# Shaping a minibinder for a SycD/LcrH chaperone

A histidine lies among the largely nonpolar side chains of this binding site. It belongs to the target, a bacterial type III secretion chaperone of the SycD/LcrH family, which is paired here with a minibinder of 78 residues. All structures and outcomes below are computed, not measured.

Target sequence: MATEPSEFSMDDYKDIVETFLTKGGTLADIRGLSAEDMDVIYSMAFNLYNHGKYKDAEDVFKFLCFMDHMERKFLMGLAACRQMQKNYEGAVQAYSLAAVYDIEDPKAHLHAGDCFLALERYAEAESALAAAIHWAGDKPENKESKDRAQSLLDLLQRKPNEEEKQGV

Starting binder: DFQKLMAENKAAAEASKGKYPKKAKILKLTTIFITVVNIVGAGDDSEDVQAGVKYVNEKLMAFIDKILKAIENGEPDN

Folding the sequences together gives this model.
């Protein structure tokens, strides 16, 4: 009888369009969901993710993204769930939008790069990894992300040409 | 295609923000919202989800077209 929290009807889509066009707010604001309410739901999604229930976690993150389209961490969670399910195309779309919200955070760029590598989209992987390095800058909190992005970029730039040169 | 249209809308918002900051902000936020709805619905073959995403695309793309036309016609920022 009970449905998933992420299940949306046509009435939900109509409400969101009307709300956005008239008020410019989020569905959570209109439905009276407080920031604390949203944080509880976010914790549920995080627990599902940590227990390997990636499809269930994804459904909750879909709900969160739908309720608050302005919250970057919900997109990051959605992307991570999709990545763990090997839906790299869907993960890339979410990470790429999260990067628009905060371009200076190298994690979204790095994770998009990982997904592009898995898709064998090497030119796009190179671009994303370079962006991760660029925006990581010299900040100590970004060192781990920068080092990983650099390691992947180094491998990418050597590996495709290595076998061609040797096979001649 | 959808990704190309969203990129064009983002570029139009960036180009317009100097002269039309309010319209550019609305254009950017509307484009982001459509993108989120399409990202959420990606890979879901449910007829309800597909119909809902189509509805959002239809209504908000029409809204974006109105904003772009207002910029093109030089209508003041309110």
């Amino acid at each position: 009888m009970a449905t998933e929290p992420s299940e949306f009807s046509m009435d939900d889509y109509k409400d969101i369009v009307e709300t956005f066009l008239t008020k410019g707010g989020t569905l959570a604001d209109i439905r009276g969901l407080s920031a604390e309410d949203m944080d509880v739901i976010y914790s549920m999604a995080f627990n599902l993710y940590n227990h390997g229930k990636y499809k269930d976690a994804e459904d909750v993150f879909k709900f969160l993204c739908f309720m608050d389209h302005m919250e970057r961490k919900f997109l990051m969670g959605l992307a991570a769930c999709r990545q763990m399910q090997k839906n790299y195309e869907g993960a890339v779309q979410a990470y790429s939008l999260a990067a628009v919200y905060d371009i200076e955070d190298p994690k979204a760029h790095l994770h998009a790069g990982d997904c592009f590598l898995a898709l064998e989209r090497y030119a796009e992987a190179e671009s994303a990894l370079a962006a991760a390095i660029h925006w990581a800058g010299d900040k100590p909190e970004n060192k781990e992300s920068k080092d990983r992005a650099q390691s992947l970029l180094d491998l990418l730039q050597r590996k495709p040409n290595e076998e061609e040169k040797q096979g001649v | 295609d959808f990704q190309k249209l969203m990129a064009e809308n983002k570029a139009a918002a960036e180009a317009s923000k100097g002269k039309y900051p309010k319209k550019a902000k609305i254009l950017k936020l509307t484009t982001i919202f459509i993108t989120v709805v399409n990202i959420v619905g990606a890979g879901d073959d449910s007829e309800d989800v597909q119909a809902g995403v189509k509805y959002v695309n239809e209504k908000l793309m029409a809204f974006i077209d109105k904003i772009l036309k207002a910029i093109e016609n030089g209508e003041p920022d309110n």

The binder's second helix lies across that histidine, H69, and reaches the target's F20, R82 and L97. Its third helix meets the target's stretch from M10 to L21. Each round makes replacements in the working design, the best binder so far.

## Round 1: K10F

Problem: The binder's K10, in helix 1, only grazes the target's V100. What does phenylalanine do there?

Solution: The modelled interface improves, and K10F is kept. F10 rests against V100, and binder V40 gains contact with target F66. A nonpolar ring probably suits valine better than a charged lysine does.

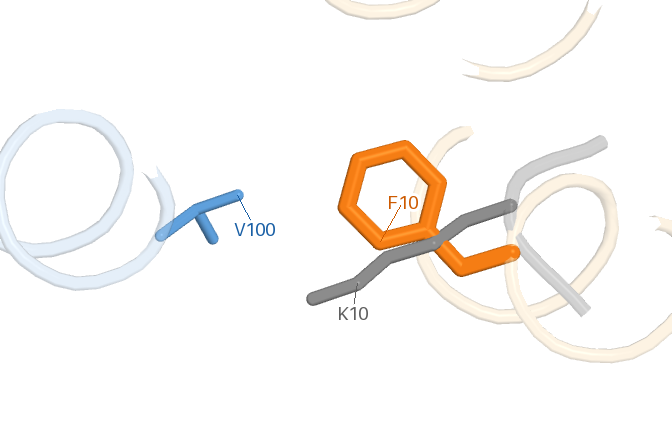
K10F beside target V100, with the old side chain gray, the new one orange and the target's residues blue. Only one of the repeated predictions is pictured each time, with dashes for its possible hydrogen bonds; only those that persist from model to model count as bonds in the text.

## Round 2: M6H

Problem: M6, in binder helix 1, lies against the target's L97. How does histidine compare?

Solution: It ranks worse, so M6 stays. H6 only brushes target L97 and V100, suggesting that a polar ring covers this greasy patch less well than flexible methionine.

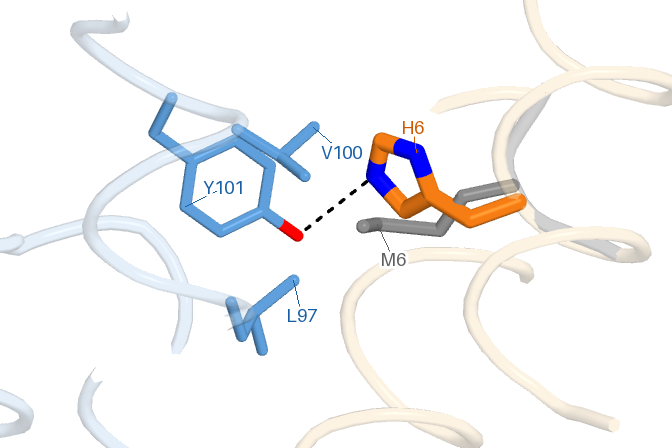
M6H with target L97, V100 and Y101, the old binder laid onto the new pose.

## Round 3: G52F and V53W

Problem: In binder helix 3, G52 skims the target's M10 and Y13, and V53 skims Y13. What follows when both become aromatic?

Solution: The pair is predicted to be harmful and is dropped. W53 reaches target F66, but F52 finds no lasting partner. The binder shifts, and its F10, T30 and V36 lose target V100, F20 and L97, respectively. The added bulk may not fit the earlier pose.

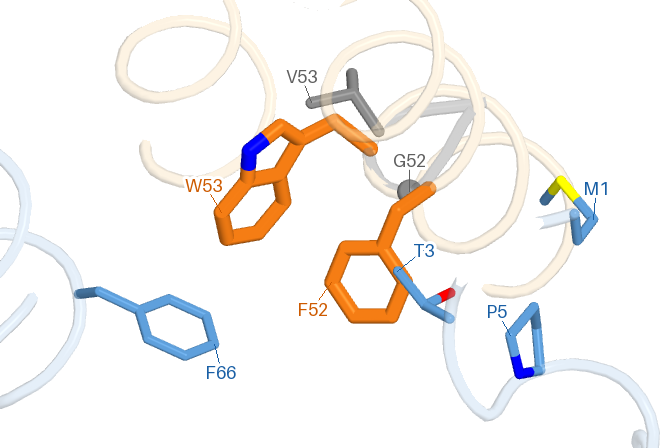
G52F and V53W with target M1, T3, P5 and F66, the old binder laid onto the new pose.

## Round 4: K59I and L60F

Problem: Further along helix 3, the binder's K59 touches target V17, and its L60 touches target L21. What comes of isoleucine and phenylalanine here?

Solution: Together they are predicted to be neutral, and neither is kept. In a shifted pose, I59 meets target Y13 and F60 meets V17. Gains, such as binder I32 on target M70, may offset losses, such as binder Y55 on target K14.

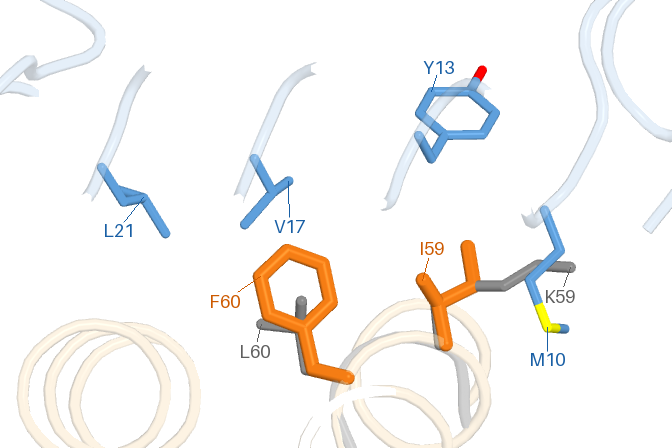
K59I and L60F with target M10, Y13, V17 and L21, the old binder laid onto the new pose.

## Round 5: F33H

Problem: F33, in binder helix 2, nestles against the target's I16, F20 and H69. How does a histidine ring fare?

Solution: The modelled interface deteriorates, and the replacement is discarded. H33 retains F20 and H69 but loses I16, while binder L60 parts from target L21. This mostly hydrophobic spot seems to prefer a nonpolar occupant.

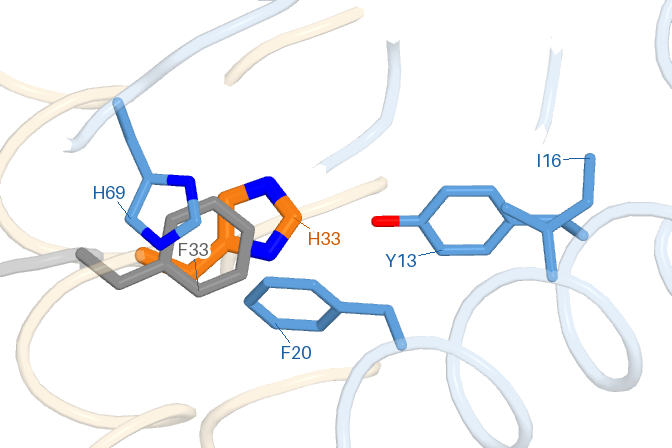
F33H with target Y13, I16, F20 and H69.

## Round 6: F33Q and K59W

Problem: The binder's F33 contacts target I16, F20 and H69, and its K59 contacts target V17. What if they become glutamine and tryptophan?

Solution: This variant ranks far worse, leaving the working design unchanged. The prediction cannot place the binder reliably, so no new contacts can be read. Polar glutamine in a hydrophobic spot is a plausible cause, though tryptophan may contribute.

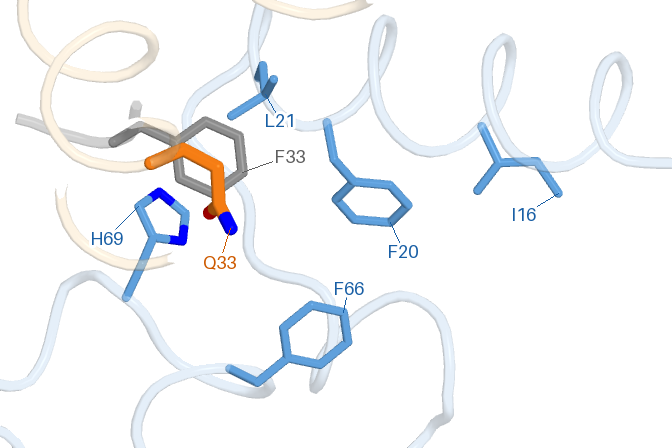
F33Q with target I16, F20, L21, F66 and H69.

## Round 7: K28R and D48E

Problem: K28, in binder helix 2, has no consistent target partner, and D48, in helix 3, lightly touches the target's F8 and Y13. What is the effect of replacements that preserve both charges?

Solution: They are predicted to improve binding greatly, and both are carried forward. R28 touches target V100 and hydrogen-bonds to its backbone. E48 lies against target S9 and hydrogen-bonds to the backbone of target M10. Other contacts change too, with binder Q3 gaining target Q93. The longer side chains probably reach backbone groups that the shorter ones cannot, but neither can be credited alone.

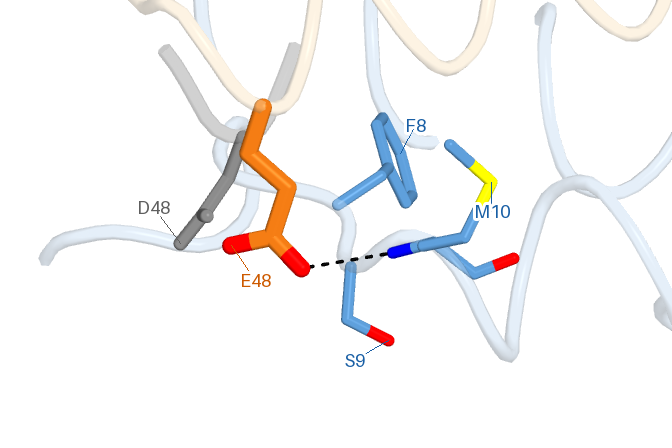
D48E with target F8, S9 and M10.

## Round 8: F33L

Problem: The binder's F33 now touches target V17 as well as I16, F20 and H69. What does leucine do in its place?

Solution: Leucine is predicted to be beneficial and joins the working design. L33 keeps all those partners except V17. Binder V37 regains target F66, while binder S46 loses a hydrogen bond to target E7. A smaller side chain that remains nonpolar may let helix 2 settle more comfortably.

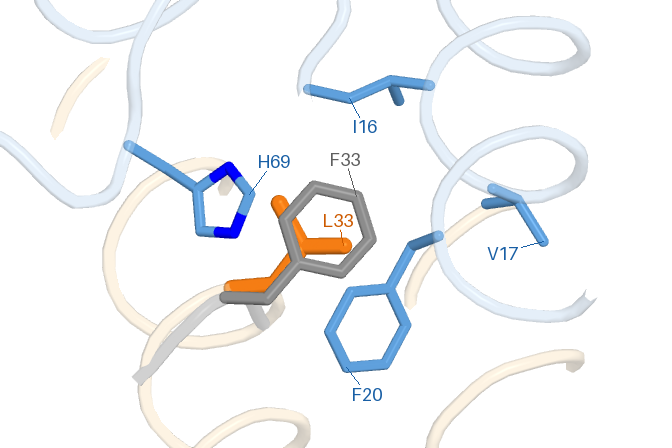
F33L with target I16, V17, F20 and H69.

## Round 9: I39Y and Y55D

Problem: I39, in binder helix 2, meets target Q93, A94 and L97, and its backbone hydrogen-bonds to target R82. Y55, in helix 3, covers target M10, Y13, K14 and V17. How do tyrosine at 39 and aspartate at 55 compare?

Solution: The modelled interface deteriorates sharply, and both are rejected. Y39 loses A94 and the R82 bond, while D55 retains only M10. Tyrosine may be too bulky at 39, and aspartate too short and polar at 55.

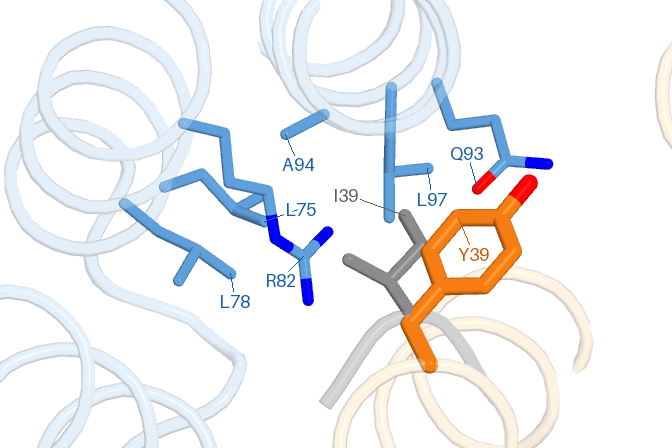
I39Y with target L75, L78, R82, Q93, A94 and L97.

## Round 10: R28G and Y55L

Problem: The binder's R28 bonds to the backbone of target V100, while its Y55 spans target M10, Y13, K14 and V17. What happens with glycine and leucine?

Solution: The combination is predicted to impair binding and is set aside. G28 has no side chain to make the bond, and L55 reaches only Y13 and K14. Either loss could explain the result.

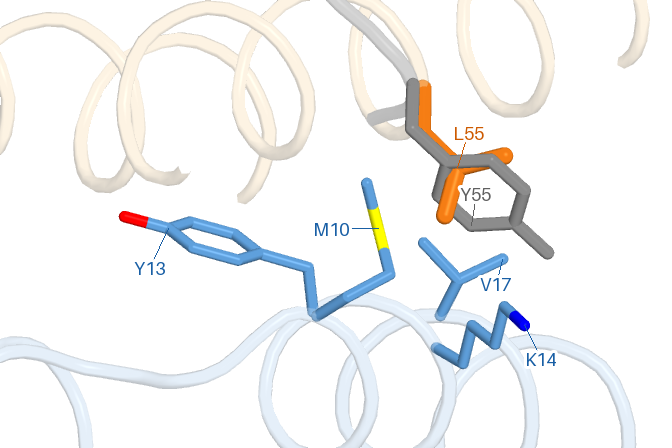
Y55L with target M10, Y13, K14 and V17.

## Round 11: I32S and L60Y

Problem: I32, in binder helix 2, leans on the target's M70 and Y101, and binder L60 on target L21. Where do serine and tyrosine leave the design?

Solution: It ranks far worse, so I32 and L60 remain. S32 keeps the same partners, and Y60 touches target V17, F20 and L21, hydrogen-bonding to the V17 backbone. Binder V37 loses target F66, but the contacts hardly explain so large a drop. Burying hydroxyl groups in place of hydrocarbon may be costly.

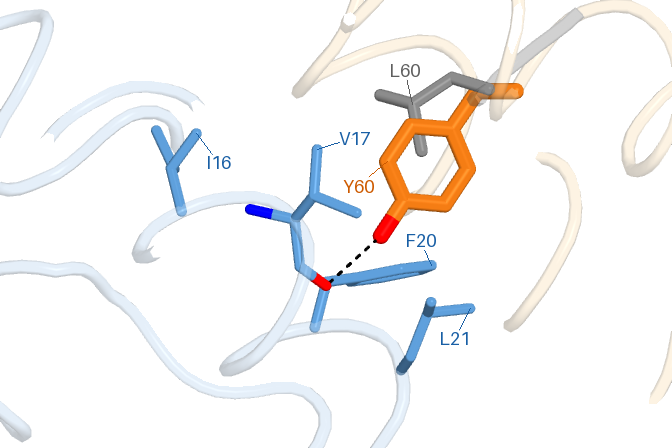
L60Y with target I16, V17, F20 and L21.

## Round 12: G18K

Problem: G18, in binder helix 1, makes no persistent contact with the target. Does lysine change anything?

Solution: It is predicted to be harmless, but is not adopted. K18 also lacks a stable partner, which probably explains the tie, although binder I39 picks up target L75.

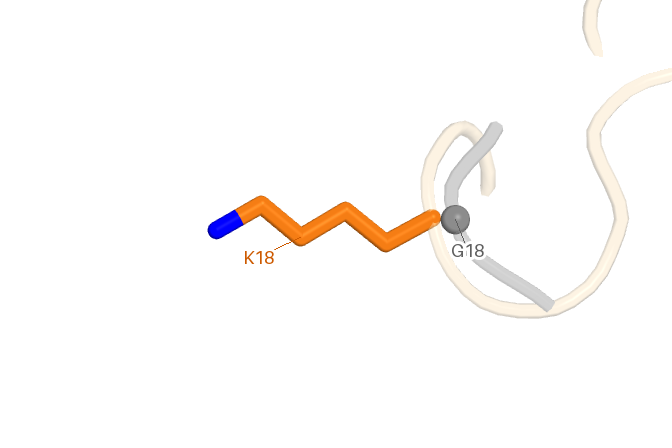
G18K, with no target residue near enough to be drawn.

## Round 13: L29H

Problem: L29, in binder helix 2, sits against the target's F20 and M70. How is histidine received here?

Solution: The ranking hardly moves, and the working design keeps L29. H29 touches the same residues, so this position may tolerate some polarity.

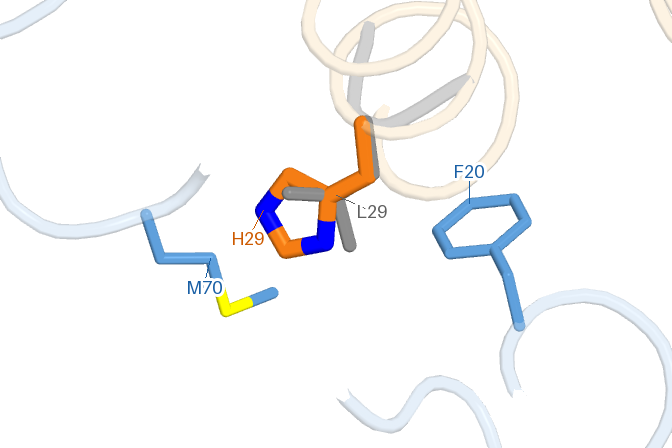
L29H with target F20 and M70.

## Round 14: L33M and A51G

Problem: The binder's L33 contacts target I16, F20 and H69, while its A51, in helix 3, just reaches target M10. What do methionine and glycine bring?

Solution: The pair is predicted to be deleterious and is not kept. Both positions retain their partners, though binder V37 loses target F66. Methionine's flexibility or glycine's tendency to loosen a helix could be responsible.

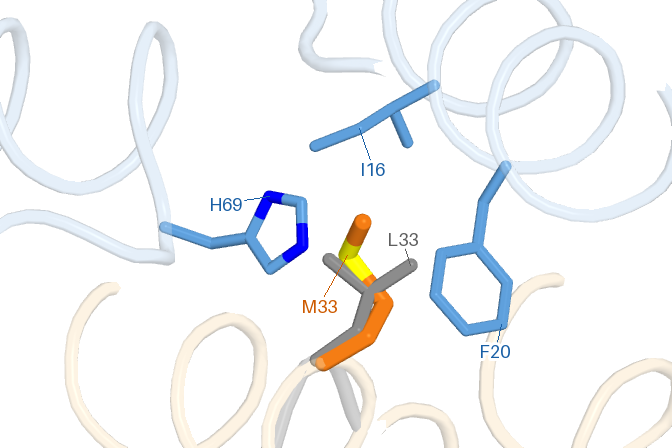
L33M with target I16, F20 and H69.

## Round 15: K59A

Problem: The binder's K59 rests on target V17. What follows from trimming it to alanine?

Solution: The replacement is predicted to be neutral, and K59 stays. A59 only grazes V17, which suggests that lysine's contact there adds little.

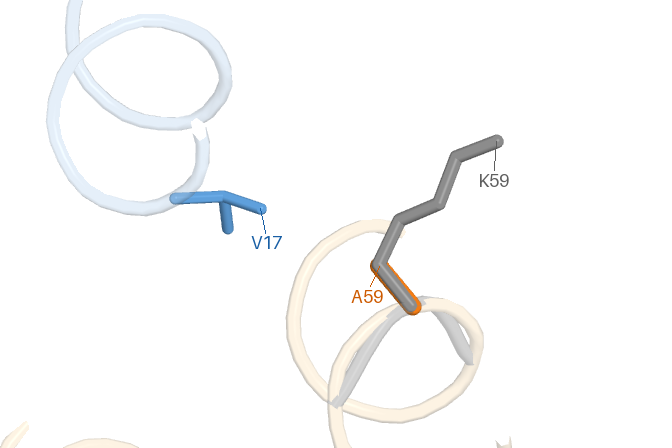
K59A with target V17.

## The overall best design

The best design carries K10F, K28R, F33L and D48E. It ranks far better than the start, and its interface is predicted with confidence.

Final binder: DFQKLMAENFAAAEASKGKYPKKAKILRLTTILITVVNIVGAGDDSEEVQAGVKYVNEKLMAFIDKILKAIENGEPDN

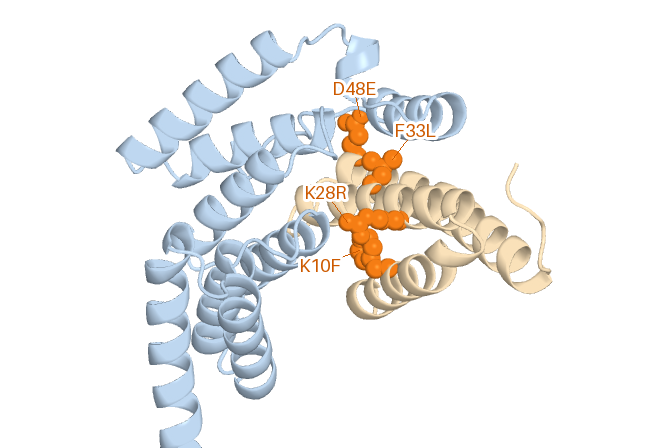
The final complex, with the target pale blue, the binder pale orange and the side chains that differ from the start as orange spheres.

## What does this target want from a binder?

The predictions favor a hydrophobic core along binder helix 2, where I32, L33, V36 and I39 cover the target from F20 and H69 across to L97 and Y101. At binder position 33, leucine ranks above phenylalanine, and phenylalanine above histidine. On the flanking helices, the predictions favor phenylalanine at 10 and methionine at 6, near target L97 and V100. The binder's broad Y55 and nonpolar V56, L60 and F63 cover the target from M10 to L21.

Around this core, the predictions favor long polar side chains that reach the target's backbone, namely binder R28 and E48, which are introduced only as a pair. Binder positions 18, 29 and 59 appear more forgiving.

The changes to avoid are histidine at 6 or 33 and, on the less certain evidence of paired replacements, large rings at 52 and 53, tyrosine at 39 or 60, serine at 32, glycine at 28, methionine at 33 with glycine at 51, and smaller side chains at 55.